Mutating an antibody against a Mesorhizobium 4'-phosphopantetheinyl transferase family protein

An arginine on a target loop, next to a glutamate, met both chains of the starting antibody Fv. The target was a 4'-phosphopantetheinyl transferase family protein from an unclassified Mesorhizobium, possibly a single domain of it. All structures and binding changes here were computed, and none was measured.

Target sequence: MTANQRERALIARQTALPPDRLATLLFSAKETLFKGLYPVVRRFFGFDCAELRTPPANRCLRLHLTQTLCRELPAGESYDIRFNTTADWVLTWLAVHRLLRQA

Starting antibody: VH: EVQLVESGGALVQPGRSLRLSCAASGFTLSDLSMHWVRQAPGKGLEWVSGIRLISGSIGYADSVKGRFTISRDNAKNSLYLQVNSLRAEDTALYYCVKDGQDDDPDYYYPSLLYYWGQGTLVTVSS VL: DIVMTQFPLSLPVTPGEPASISCRSSQSLVTFNGENLLDWYLQKPGQSPQLLIYLVSNRFSGVPDRFSGSGSGTDFTLKISRVEAEDVGVYYCMQSVGWPTFGQGTRLEIK

Predicted complex (target, then binder):
Amino acid sequence: MTANQRERALIARQTALPPDRLATLLFSAKETLFKGLYPVVRRFFGFDCAELRTPPANRCLRLHLTQTLCRELPAGESYDIRFNTTADWVLTWLAVHRLLRQA
Amino acid sequence: EVQLVESGGALVQPGRSLRLSCAASGFTLSDLSMHWVRQAPGKGLEWVSGIRLISGSIGYADSVKGRFTISRDNAKNSLYLQVNSLRAEDTALYYCVKDGQDDDPDYYYPSLLYYWGQGTLVTVSS
Amino acid sequence: DIVMTQFPLSLPVTPGEPASISCRSSQSLVTFNGENLLDWYLQKPGQSPQLLIYLVSNRFSGVPDRFSGSGSGTDFTLKISRVEAEDVGVYYCMQSVGWPTFGQGTRLEIK
Repeated sequence: MTANQRERALIARQTALPPDRLATLLFSAKETLFKGLYPVVRRFFGFDCAELRTPPANRCLRLHLTQTLCRELPAGESYDIRFNTTADWVLTWLAVHRLLRQA
Repeated sequence: EVQLVESGGALVQPGRSLRLSCAASGFTLSDLSMHWVRQAPGKGLEWVSGIRLISGSIGYADSVKGRFTISRDNAKNSLYLQVNSLRAEDTALYYCVKDGQDDDPDYYYPSLLYYWGQGTLVTVSS
Repeated sequence: DIVMTQFPLSLPVTPGEPASISCRSSQSLVTFNGENLLDWYLQKPGQSPQLLIYLVSNRFSGVPDRFSGSGSGTDFTLKISRVEAEDVGVYYCMQSVGWPTFGQGTRLEIK
């Protein structure tokens, strides 16, 4: 079972989402994390740099870094990606403690 | 000008508590990760505690977990370390350390531990 | 915790001669893109520590070019090509892959 397949199975334990919605939610969560962390890392890093290790709870996906991205972002650090779903779309968001400055 | 001024160190008996303070000026403390580092007399540097900027994660060295609590007050631009149940081995000069540089035109600049205060001395003795 | 081990702990040096300080980490200091999060600090007598070398080999502003750093993974070295009297102090390596940890320090003295 691939890492992506394992992550989607974790989401399926706590949701009744169809398979395409599970994939969309996981993708959206990792994209949200990438956008939140990119201003600090300032280098491309792939979705394999984060993984879901536990089922969702309270409409939250907890993603863990699988590698150290920079001195502020060590391997094992976790980020709570909150989510909401409808029949037509998925929304994910991340709150960080630092205000990210706009370019 | 960047300044970090530590205070609250004292001579105390084992088992007592202190609150160490670090007043920051010349930068906004909440824009950076902050740390406490200590140095026992004649000994090396030991990282004690820190707050990460992005995640807000708080960490402690194993030697102080459960006894020390780091916090900050953004309105006062100050960092604190509550040091409880003090032991003789906690005797040290406690530094407040800023990682990062406010005067860098790229404020996404990855932080370095290069601004250190003068330290506040805690002596734990019977 | 990542343990940082320095050697030697004491380094008496004749002025004008080279010096070398080693630092070993208990685990790799490499990030996802190959950088090593290893810095060197100098604490001169009676002073707070000051940054000397960052990211293994980059001299901080104002640091003379007689200082150089090298290494990767778990093994790192600080070299001084020609020791001067102003170089006296305690040298520390520090990792920041996780929460920072320091080596024990190497005391450099003029003999």

The prefixes H: and L: mark the antibody's heavy and light chains, each numbered sequentially, and residues without a prefix belong to the target. The arginine was Arg71 and its neighbour Glu72. Each trial mutated the best design so far, called the parent sequence.

Trial 1 changed H:aspartate 99 to leucine in CDR-H3 and L:valine 97 to phenylalanine in CDR-L3. The aspartate lay near the like-charged Glu72, and the valine rested on Thr68. The predicted change in binding was an increase, and the variant became the parent sequence. H:Leu99 made no lasting contact, while L:Phe97 stayed on Thr68. The antibody shifted, and Glu72 gained packing from H:Ser33, a hydrogen bond from H:His35 and a salt bridge from H:Arg52. Relief of charge repulsion was a plausible cause, though neither mutation was tested alone.

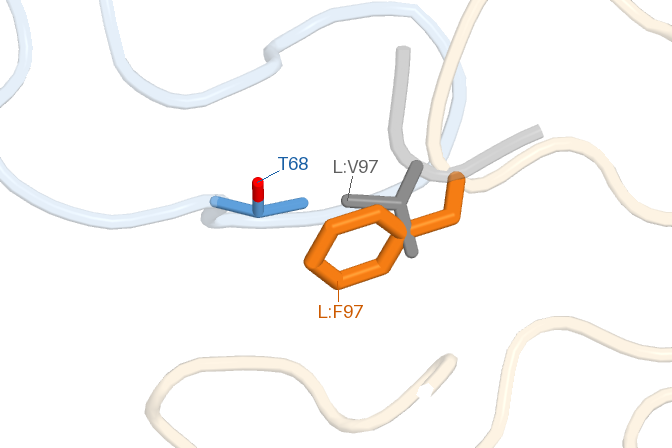
L:valine 97 to phenylalanine beside Thr68, with the old side chain gray, the new one orange and the target blue. In every panel, a dashed line is a polar contact in that particular model; the discussion ignores those that don't recur across predictions.

Trial 2 changed L:aspartate 39 to glycine in CDR-L1, where the aspartate formed a salt bridge with Arg71. This appeared to hurt predicted binding badly. Glycine made no stable contact, and the shifted antibody lost the newly gained Glu72 interactions. The salt bridge probably helped anchor the whole arrangement.

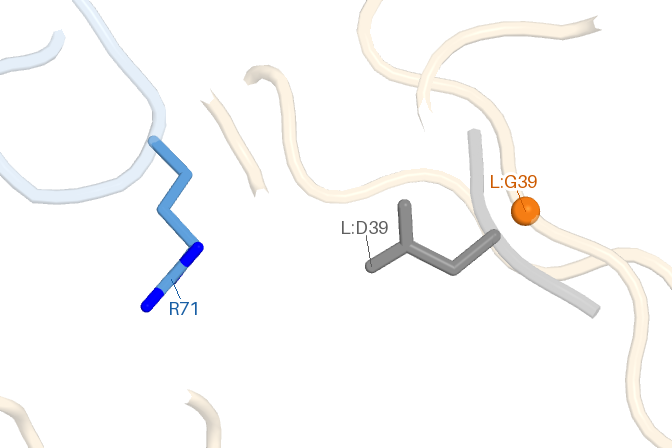
L:aspartate 39 to glycine, with Arg71.

Trial 3 changed H:aspartate 104 to alanine, at a CDR-H3 position lying against Arg42. Against the parent sequence, the variant lost on predicted affinity. Alanine still touched Arg42, but the pose moved and the same Glu72 interactions disappeared. A negative charge may have suited this arginine-rich loop even without a salt bridge.

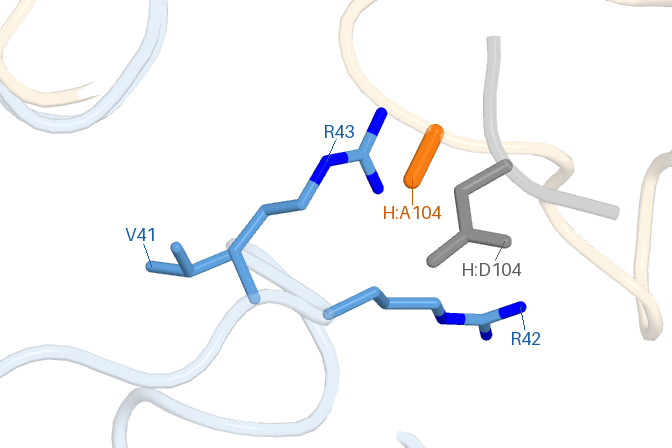
H:aspartate 104 to alanine, with Val41, Arg42 and Arg43.

Trial 4 changed H:isoleucine 51 to tyrosine in CDR-H2 and L:leucine 55 to glutamine in CDR-L2. The isoleucine had no regular target contact, and the leucine only grazed Arg71. Modelled binding came out weaker than for the parent sequence. Neither position gained a partner, and the antibody again slipped at Glu72. The local contacts did not explain the loss.

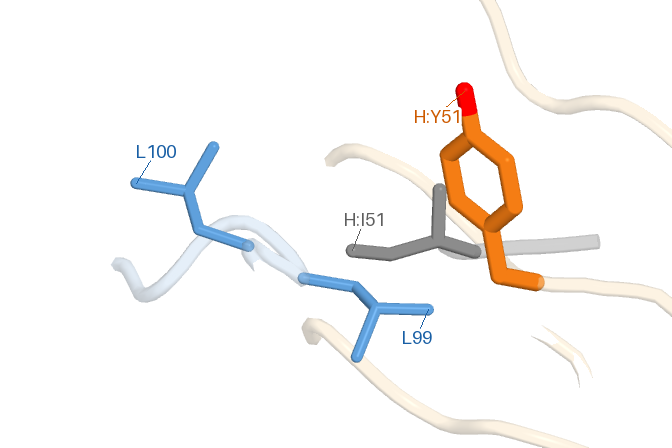
H:isoleucine 51 to tyrosine, with the target's Leu99 and Leu100.

Trial 5 changed L:phenylalanine 32 to leucine in CDR-L1. The ring nestled among Val41, Phe45, Gln67 and Leu69, while its backbone hydrogen-bonded to that of Thr68. The computed effect on binding was a large decrease. Leucine kept the backbone bond and the Leu69 contact but lost the rest, and the pose shifted. This largely hydrophobic patch apparently needed the reach and flat surface of the ring.

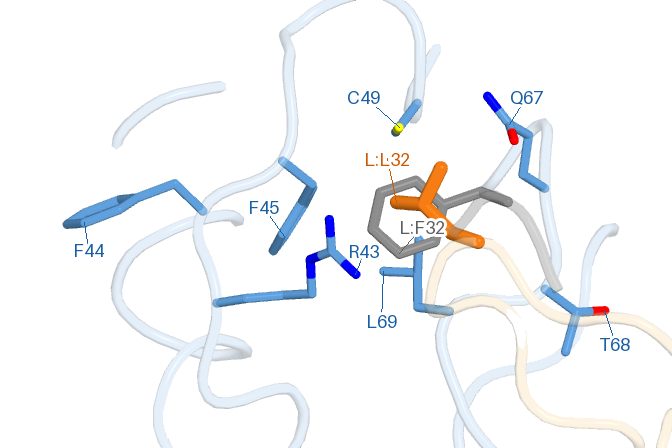
L:phenylalanine 32 to leucine, with target residues including Phe45, Gln67, Thr68 and Leu69.

Trial 6 changed H:serine 57 to asparagine in CDR-H2, where the serine hydrogen-bonded to Glu77. The mutation looked harmful to predicted binding. Asparagine kept the bond and also pressed against Glu77, but the antibody moved and gave up Glu72 interactions. The longer side chain may have satisfied its own partner at the expense of the wider fit.

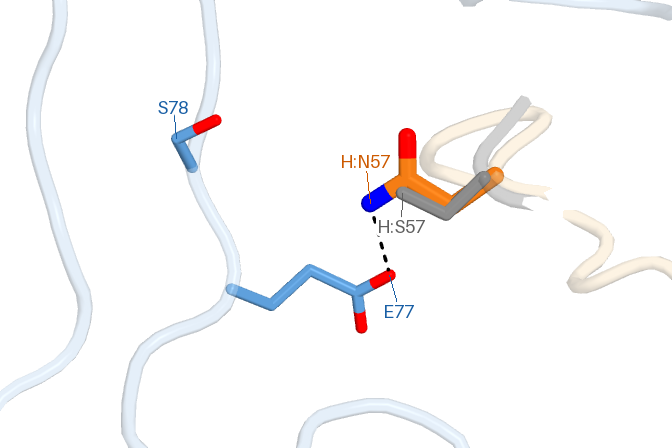
H:serine 57 to asparagine, with Glu77 and Ser78.

Trial 7 changed L:threonine 31 to glutamate and L:phenylalanine 32 to leucine. The threonine lay on Thr68 and Leu69, beside the patch occupied by the ring. The variant fell far behind the parent sequence in predicted affinity. Its placement was too uncertain for contacts to be read. The leucine had already been costly alone, so the glutamate's part remained unknown.

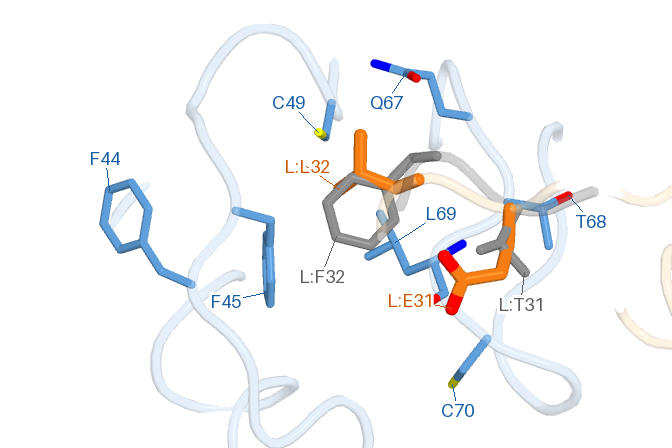
L:threonine 31 to glutamate and L:phenylalanine 32 to leucine, with target residues including Phe45, Thr68 and Leu69.

Trial 8 changed L:aspartate 39 to leucine, revisiting the salt bridge partner of Arg71. Computed binding came out much weaker than for the parent sequence. Leucine only brushed the arginine, and contacts with Glu72 were lost as the pose moved. Together with the glycine result, this suggested that bulk could not stand in for the carboxylate.

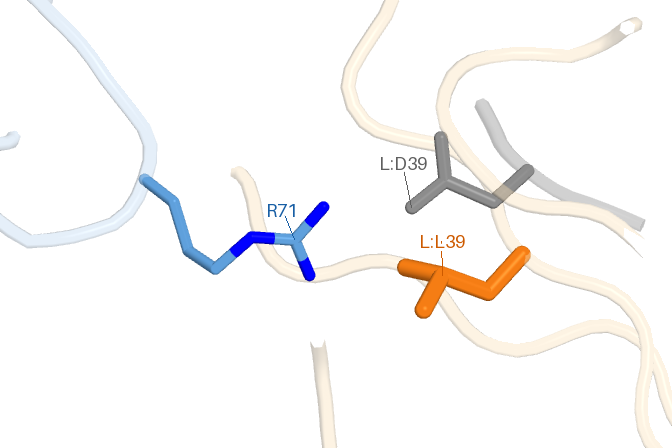
L:aspartate 39 to leucine, with Arg71.

Trial 9 changed L:asparagine 33 to threonine and L:aspartate 39 to glutamate. These CDR-L1 residues respectively leaned on Arg43 and paired with Arg71. The prediction was a large drop in binding. Both contacts survived, yet the antibody shifted, losing contacts with Glu72 and Tyr79. Glutamate's extra methylene may have spoiled the spacing, although the threonine could also have been responsible.

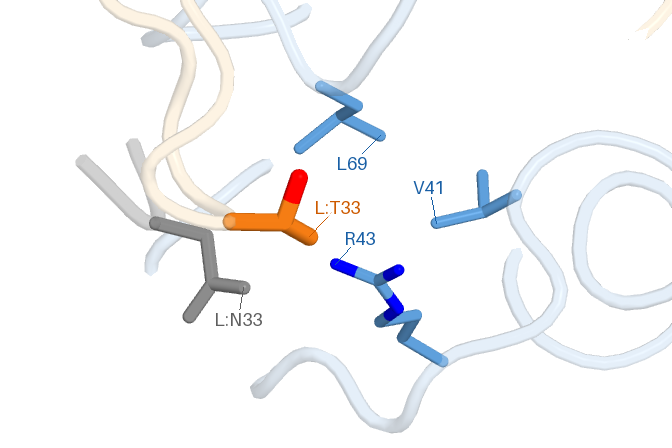
L:asparagine 33 to threonine, with Val41, Arg43 and Leu69.

Trial 10 changed H:isoleucine 58 to phenylalanine in CDR-H2 and H:aspartate 106 to tyrosine in CDR-H3. The isoleucine had no consistent target partner, while the aspartate formed a salt bridge with Arg42. The pair seemed to damage predicted binding severely. Phenylalanine found no partner, tyrosine merely skimmed Val40, and the pose moved. Losing the salt bridge was a likely contributor, but its effect was not isolated.

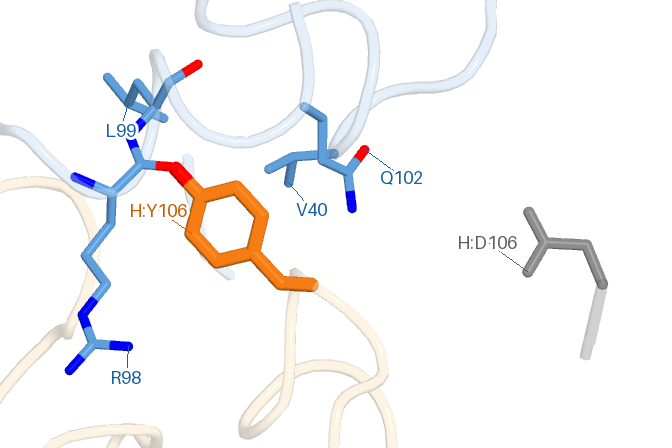
H:aspartate 106 to tyrosine, with Val40, Arg98, Leu99 and Gln102 of the target and the old antibody laid onto the new pose.

Trial 11 changed H:tyrosine 109 to glutamate in CDR-H3 and L:serine 96 to threonine in CDR-L3. The tyrosine made no persistent contact, and the serine hydrogen-bonded to Arg71. The variant beat the parent sequence on predicted affinity and replaced it. Threonine kept the hydrogen bond, packed against Arg71 and added a backbone bond with Glu72, while H:Glu109 had no fixed partner. In the shifted pose H:Leu32 reached Val40, H:Leu99 met Glu72 and H:Gln101 bonded to the Pro39 backbone, though the H:Arg52 salt bridge with Glu72 was lost. Threonine's methyl group may have improved the fit, and the glutamate may have suited the nearby arginines, but their shares could not be separated.

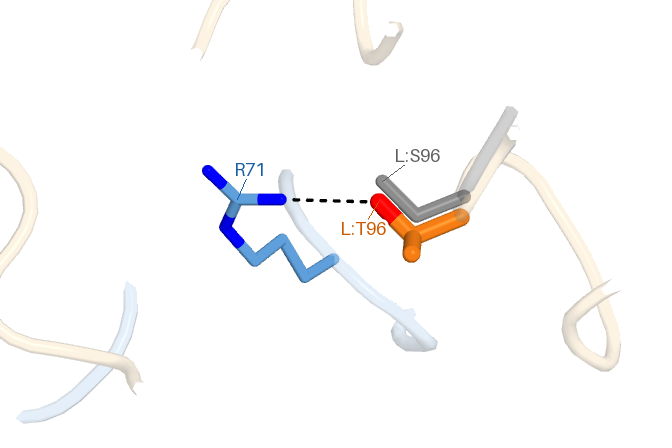
L:serine 96 to threonine, with Arg71.

Trial 12 changed H:tyrosine 107 to serine, at a CDR-H3 position with no sustained target contact. Predicted binding came out about equal to that of the parent sequence, which was retained. Serine found no partner either, suggesting that the ring contributed little to the interface.

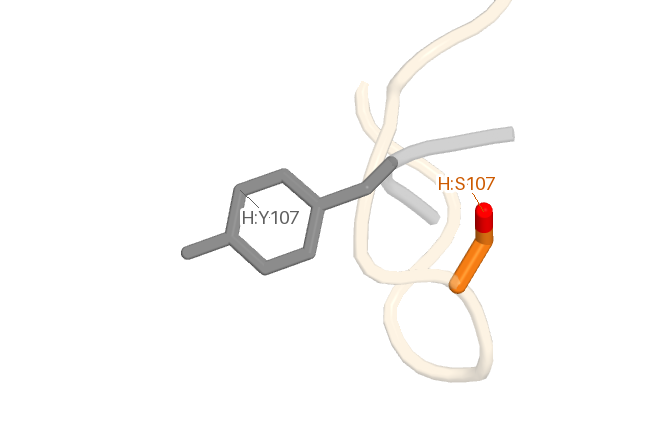
H:tyrosine 107 to serine, with the old antibody laid onto the new pose and no target residue near enough to draw.

Trial 13 changed H:serine 30 to arginine in CDR-H1 and H:leucine 112 to glutamine in CDR-H3. The serine hydrogen-bonded to Arg98, and the leucine lay against Val40 and Arg71. The modelled change in binding was a large decrease. Arginine scarcely reached Arg98, glutamine lost the leucine's contacts, and the shifted antibody gave up interactions with Val40 and Glu72. This trial alone could not apportion the loss.

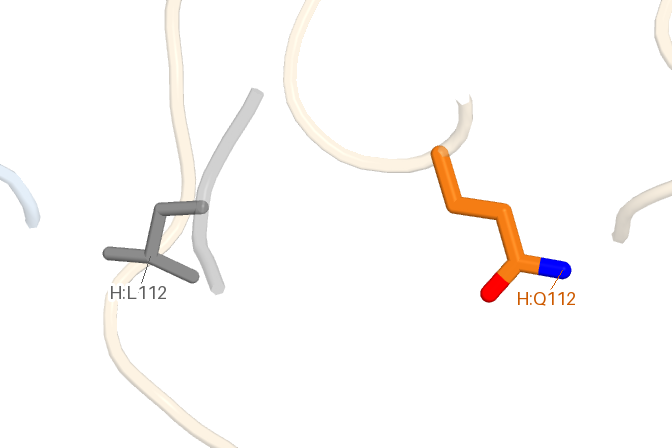
H:leucine 112 to glutamine, with the old antibody laid onto the new pose and no target residue close enough to show.

Trial 14 changed H:tyrosine 108 to aspartate and, again, H:leucine 112 to glutamine. The tyrosine had no regular target partner, whereas the leucine spanned Val40 and Arg71. The combination appeared to hurt predicted binding greatly. Neither new residue engaged the target, and the same Val40 and Glu72 interactions vanished. Suspicion fell on the shared glutamine.

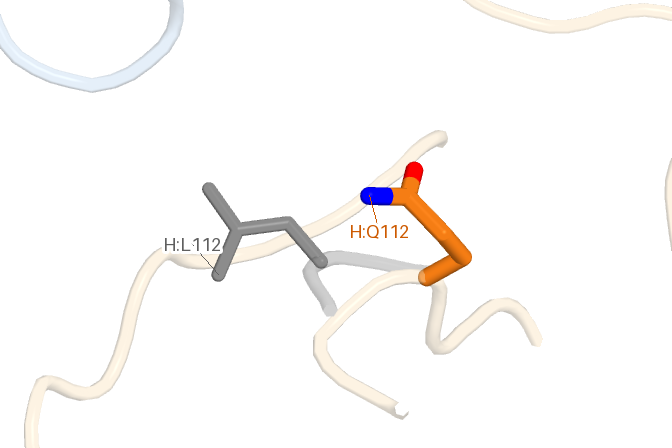
H:leucine 112 to glutamine in this pair, with the old antibody overlaid on the new pose and no target residue within drawing range.

Trial 15 changed H:leucine 112 to glutamine alone, at the same contact with Val40 and Arg71. Against the parent sequence, the variant lost heavily on predicted affinity. Glutamine again disengaged and the pose shifted, so this mutation was enough to account for both preceding losses. A polar amide was probably a poor match for the valine and the aliphatic stem of the arginine.

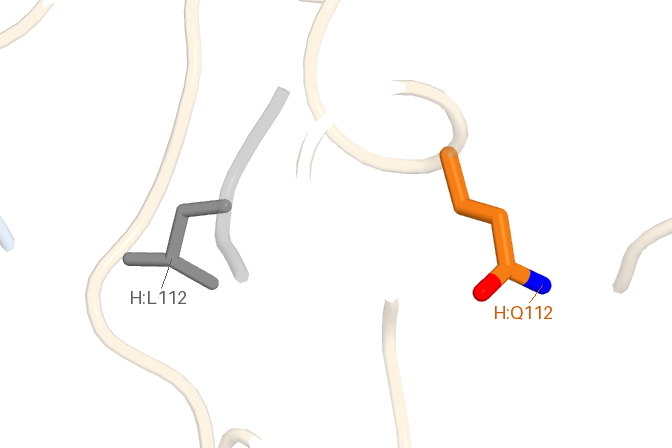
H:leucine 112 to glutamine alone, with the old antibody overlaid on the new pose and no target residue near enough to draw.

Trial 16 changed H:serine 30 to arginine alone, at the position that hydrogen-bonded to Arg98. Predicted binding came out stronger, and the variant became the parent sequence. Arginine traded that bond for packing on Pro39, which its long side chain was presumably better able to reach. In trial 13, a favorable mutation had thus been paired with a damaging one.

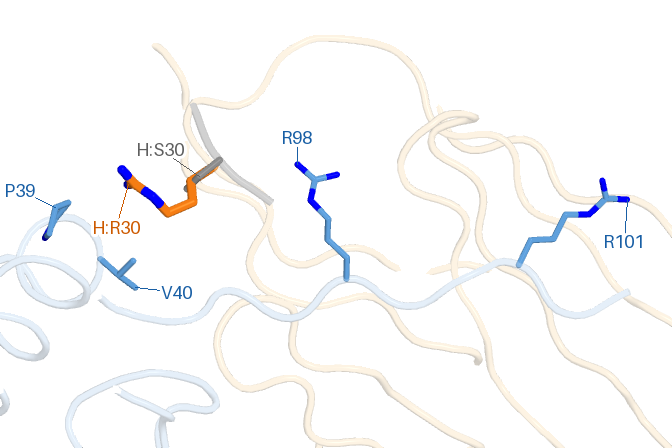
H:serine 30 to arginine, with Pro39, Val40, Arg98 and Arg101.

Trial 17 changed H:serine 55 to isoleucine in CDR-H2 and H:leucine 99 to glutamate. The serine hydrogen-bonded to Glu77 and sat against it and Tyr79, while the leucine lay on Arg71 and Glu72. The computed result was a large decrease in binding, and no reliable pose emerged. Isoleucine lacked the hydroxyl, and glutamate would have returned a negative charge to the vicinity of Glu72, so either could have been responsible.

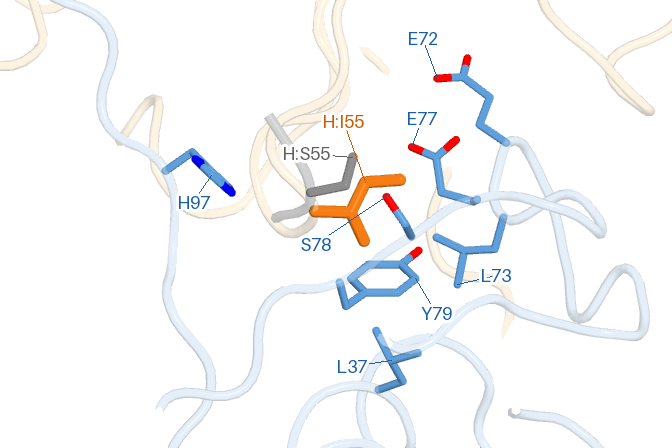
H:serine 55 to isoleucine, laid onto the earlier design's pose, with target residues including Glu72, Glu77 and Tyr79.

Trial 18 changed H:leucine 112 to tyrosine and L:asparagine 33 to aspartate. The leucine contacted Val40 and Arg71, and the asparagine rested on Arg43. The pair seemed to weaken predicted binding. Tyrosine kept the packing and hydrogen-bonded to the Val40 backbone, and aspartate formed a salt bridge with Arg43. However, H:His35 and H:Arg52 lost hydrogen bonds to Glu72, and H:Ile54 left Leu37. Those losses may have outweighed the gains, though neither mutation could be singled out.

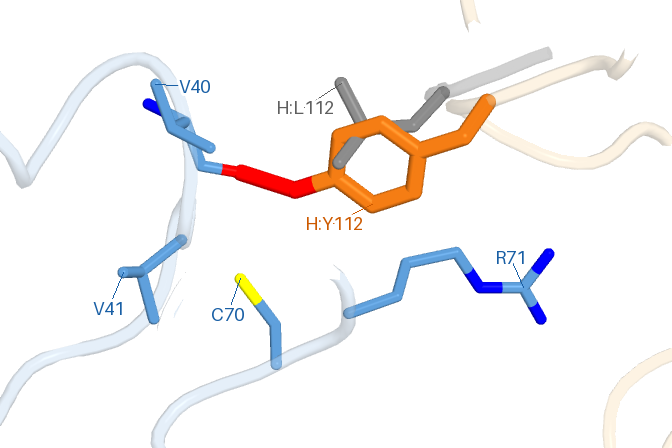
H:leucine 112 to tyrosine, with Val40, Val41, Cys70 and Arg71.

The best design came from trial 16 and carried H:Arg30, H:Leu99, H:Glu109, L:Thr96 and L:Phe97. It was predicted to bind far better than the starting antibody, with moderate confidence in the modelled interface.

Final antibody: VH: EVQLVESGGALVQPGRSLRLSCAASGFTLRDLSMHWVRQAPGKGLEWVSGIRLISGSIGYADSVKGRFTISRDNAKNSLYLQVNSLRAEDTALYYCVKLGQDDDPDYYEPSLLYYWGQGTLVTVSS VL: DIVMTQFPLSLPVTPGEPASISCRSSQSLVTFNGENLLDWYLQKPGQSPQLLIYLVSNRFSGVPDRFSGSGSGTDFTLKISRVEAEDVGVYYCMQTFGWPTFGQGTRLEIK

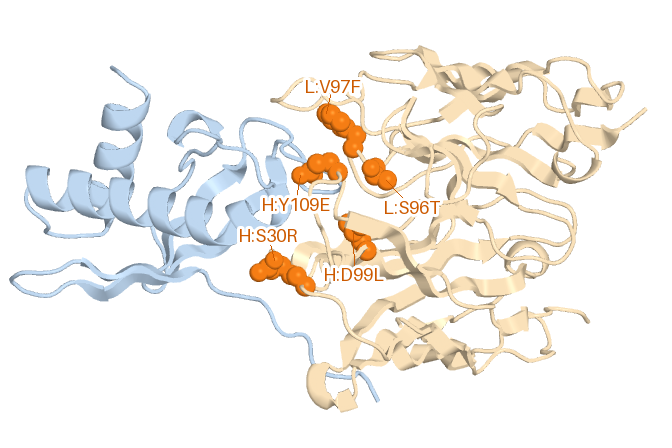
The final complex, with the target pale blue, the antibody pale orange and the mutated side chains as orange spheres.

The predictions favored a binder built around Arg71 and Glu72. Arg71 was best served by the short acid L:Asp39, the hydroxyl of L:Thr96 and the hydrophobic H:Leu112, which also covered Val40. Glu72 suited hydrogen-bond donors such as H:Ser33, H:His35 and H:Tyr114, with an uncharged residue at H:99. The patch around Val41, Phe45 and Leu69 preferred the aromatic L:Phe32, and Glu77 was paired with H:Arg52 and the small hydroxyls of H:Ser55 and H:Ser57. At the edges, H:Arg30 covered Pro39, while acids suited the Arg42 and Arg43 loop, where H:Glu109 ultimately joined L:Glu35 in pairing with Arg43.

The predictions argued against replacing L:Asp39, shrinking L:Phe32, putting glutamine at H:112 or lengthening H:Ser57, and less conclusively against stripping acids from H:104 and H:106 or returning one to H:99. They also discouraged judging a mutation by its own new contacts, since local gains could come with a poorer fit elsewhere, most often at Glu72.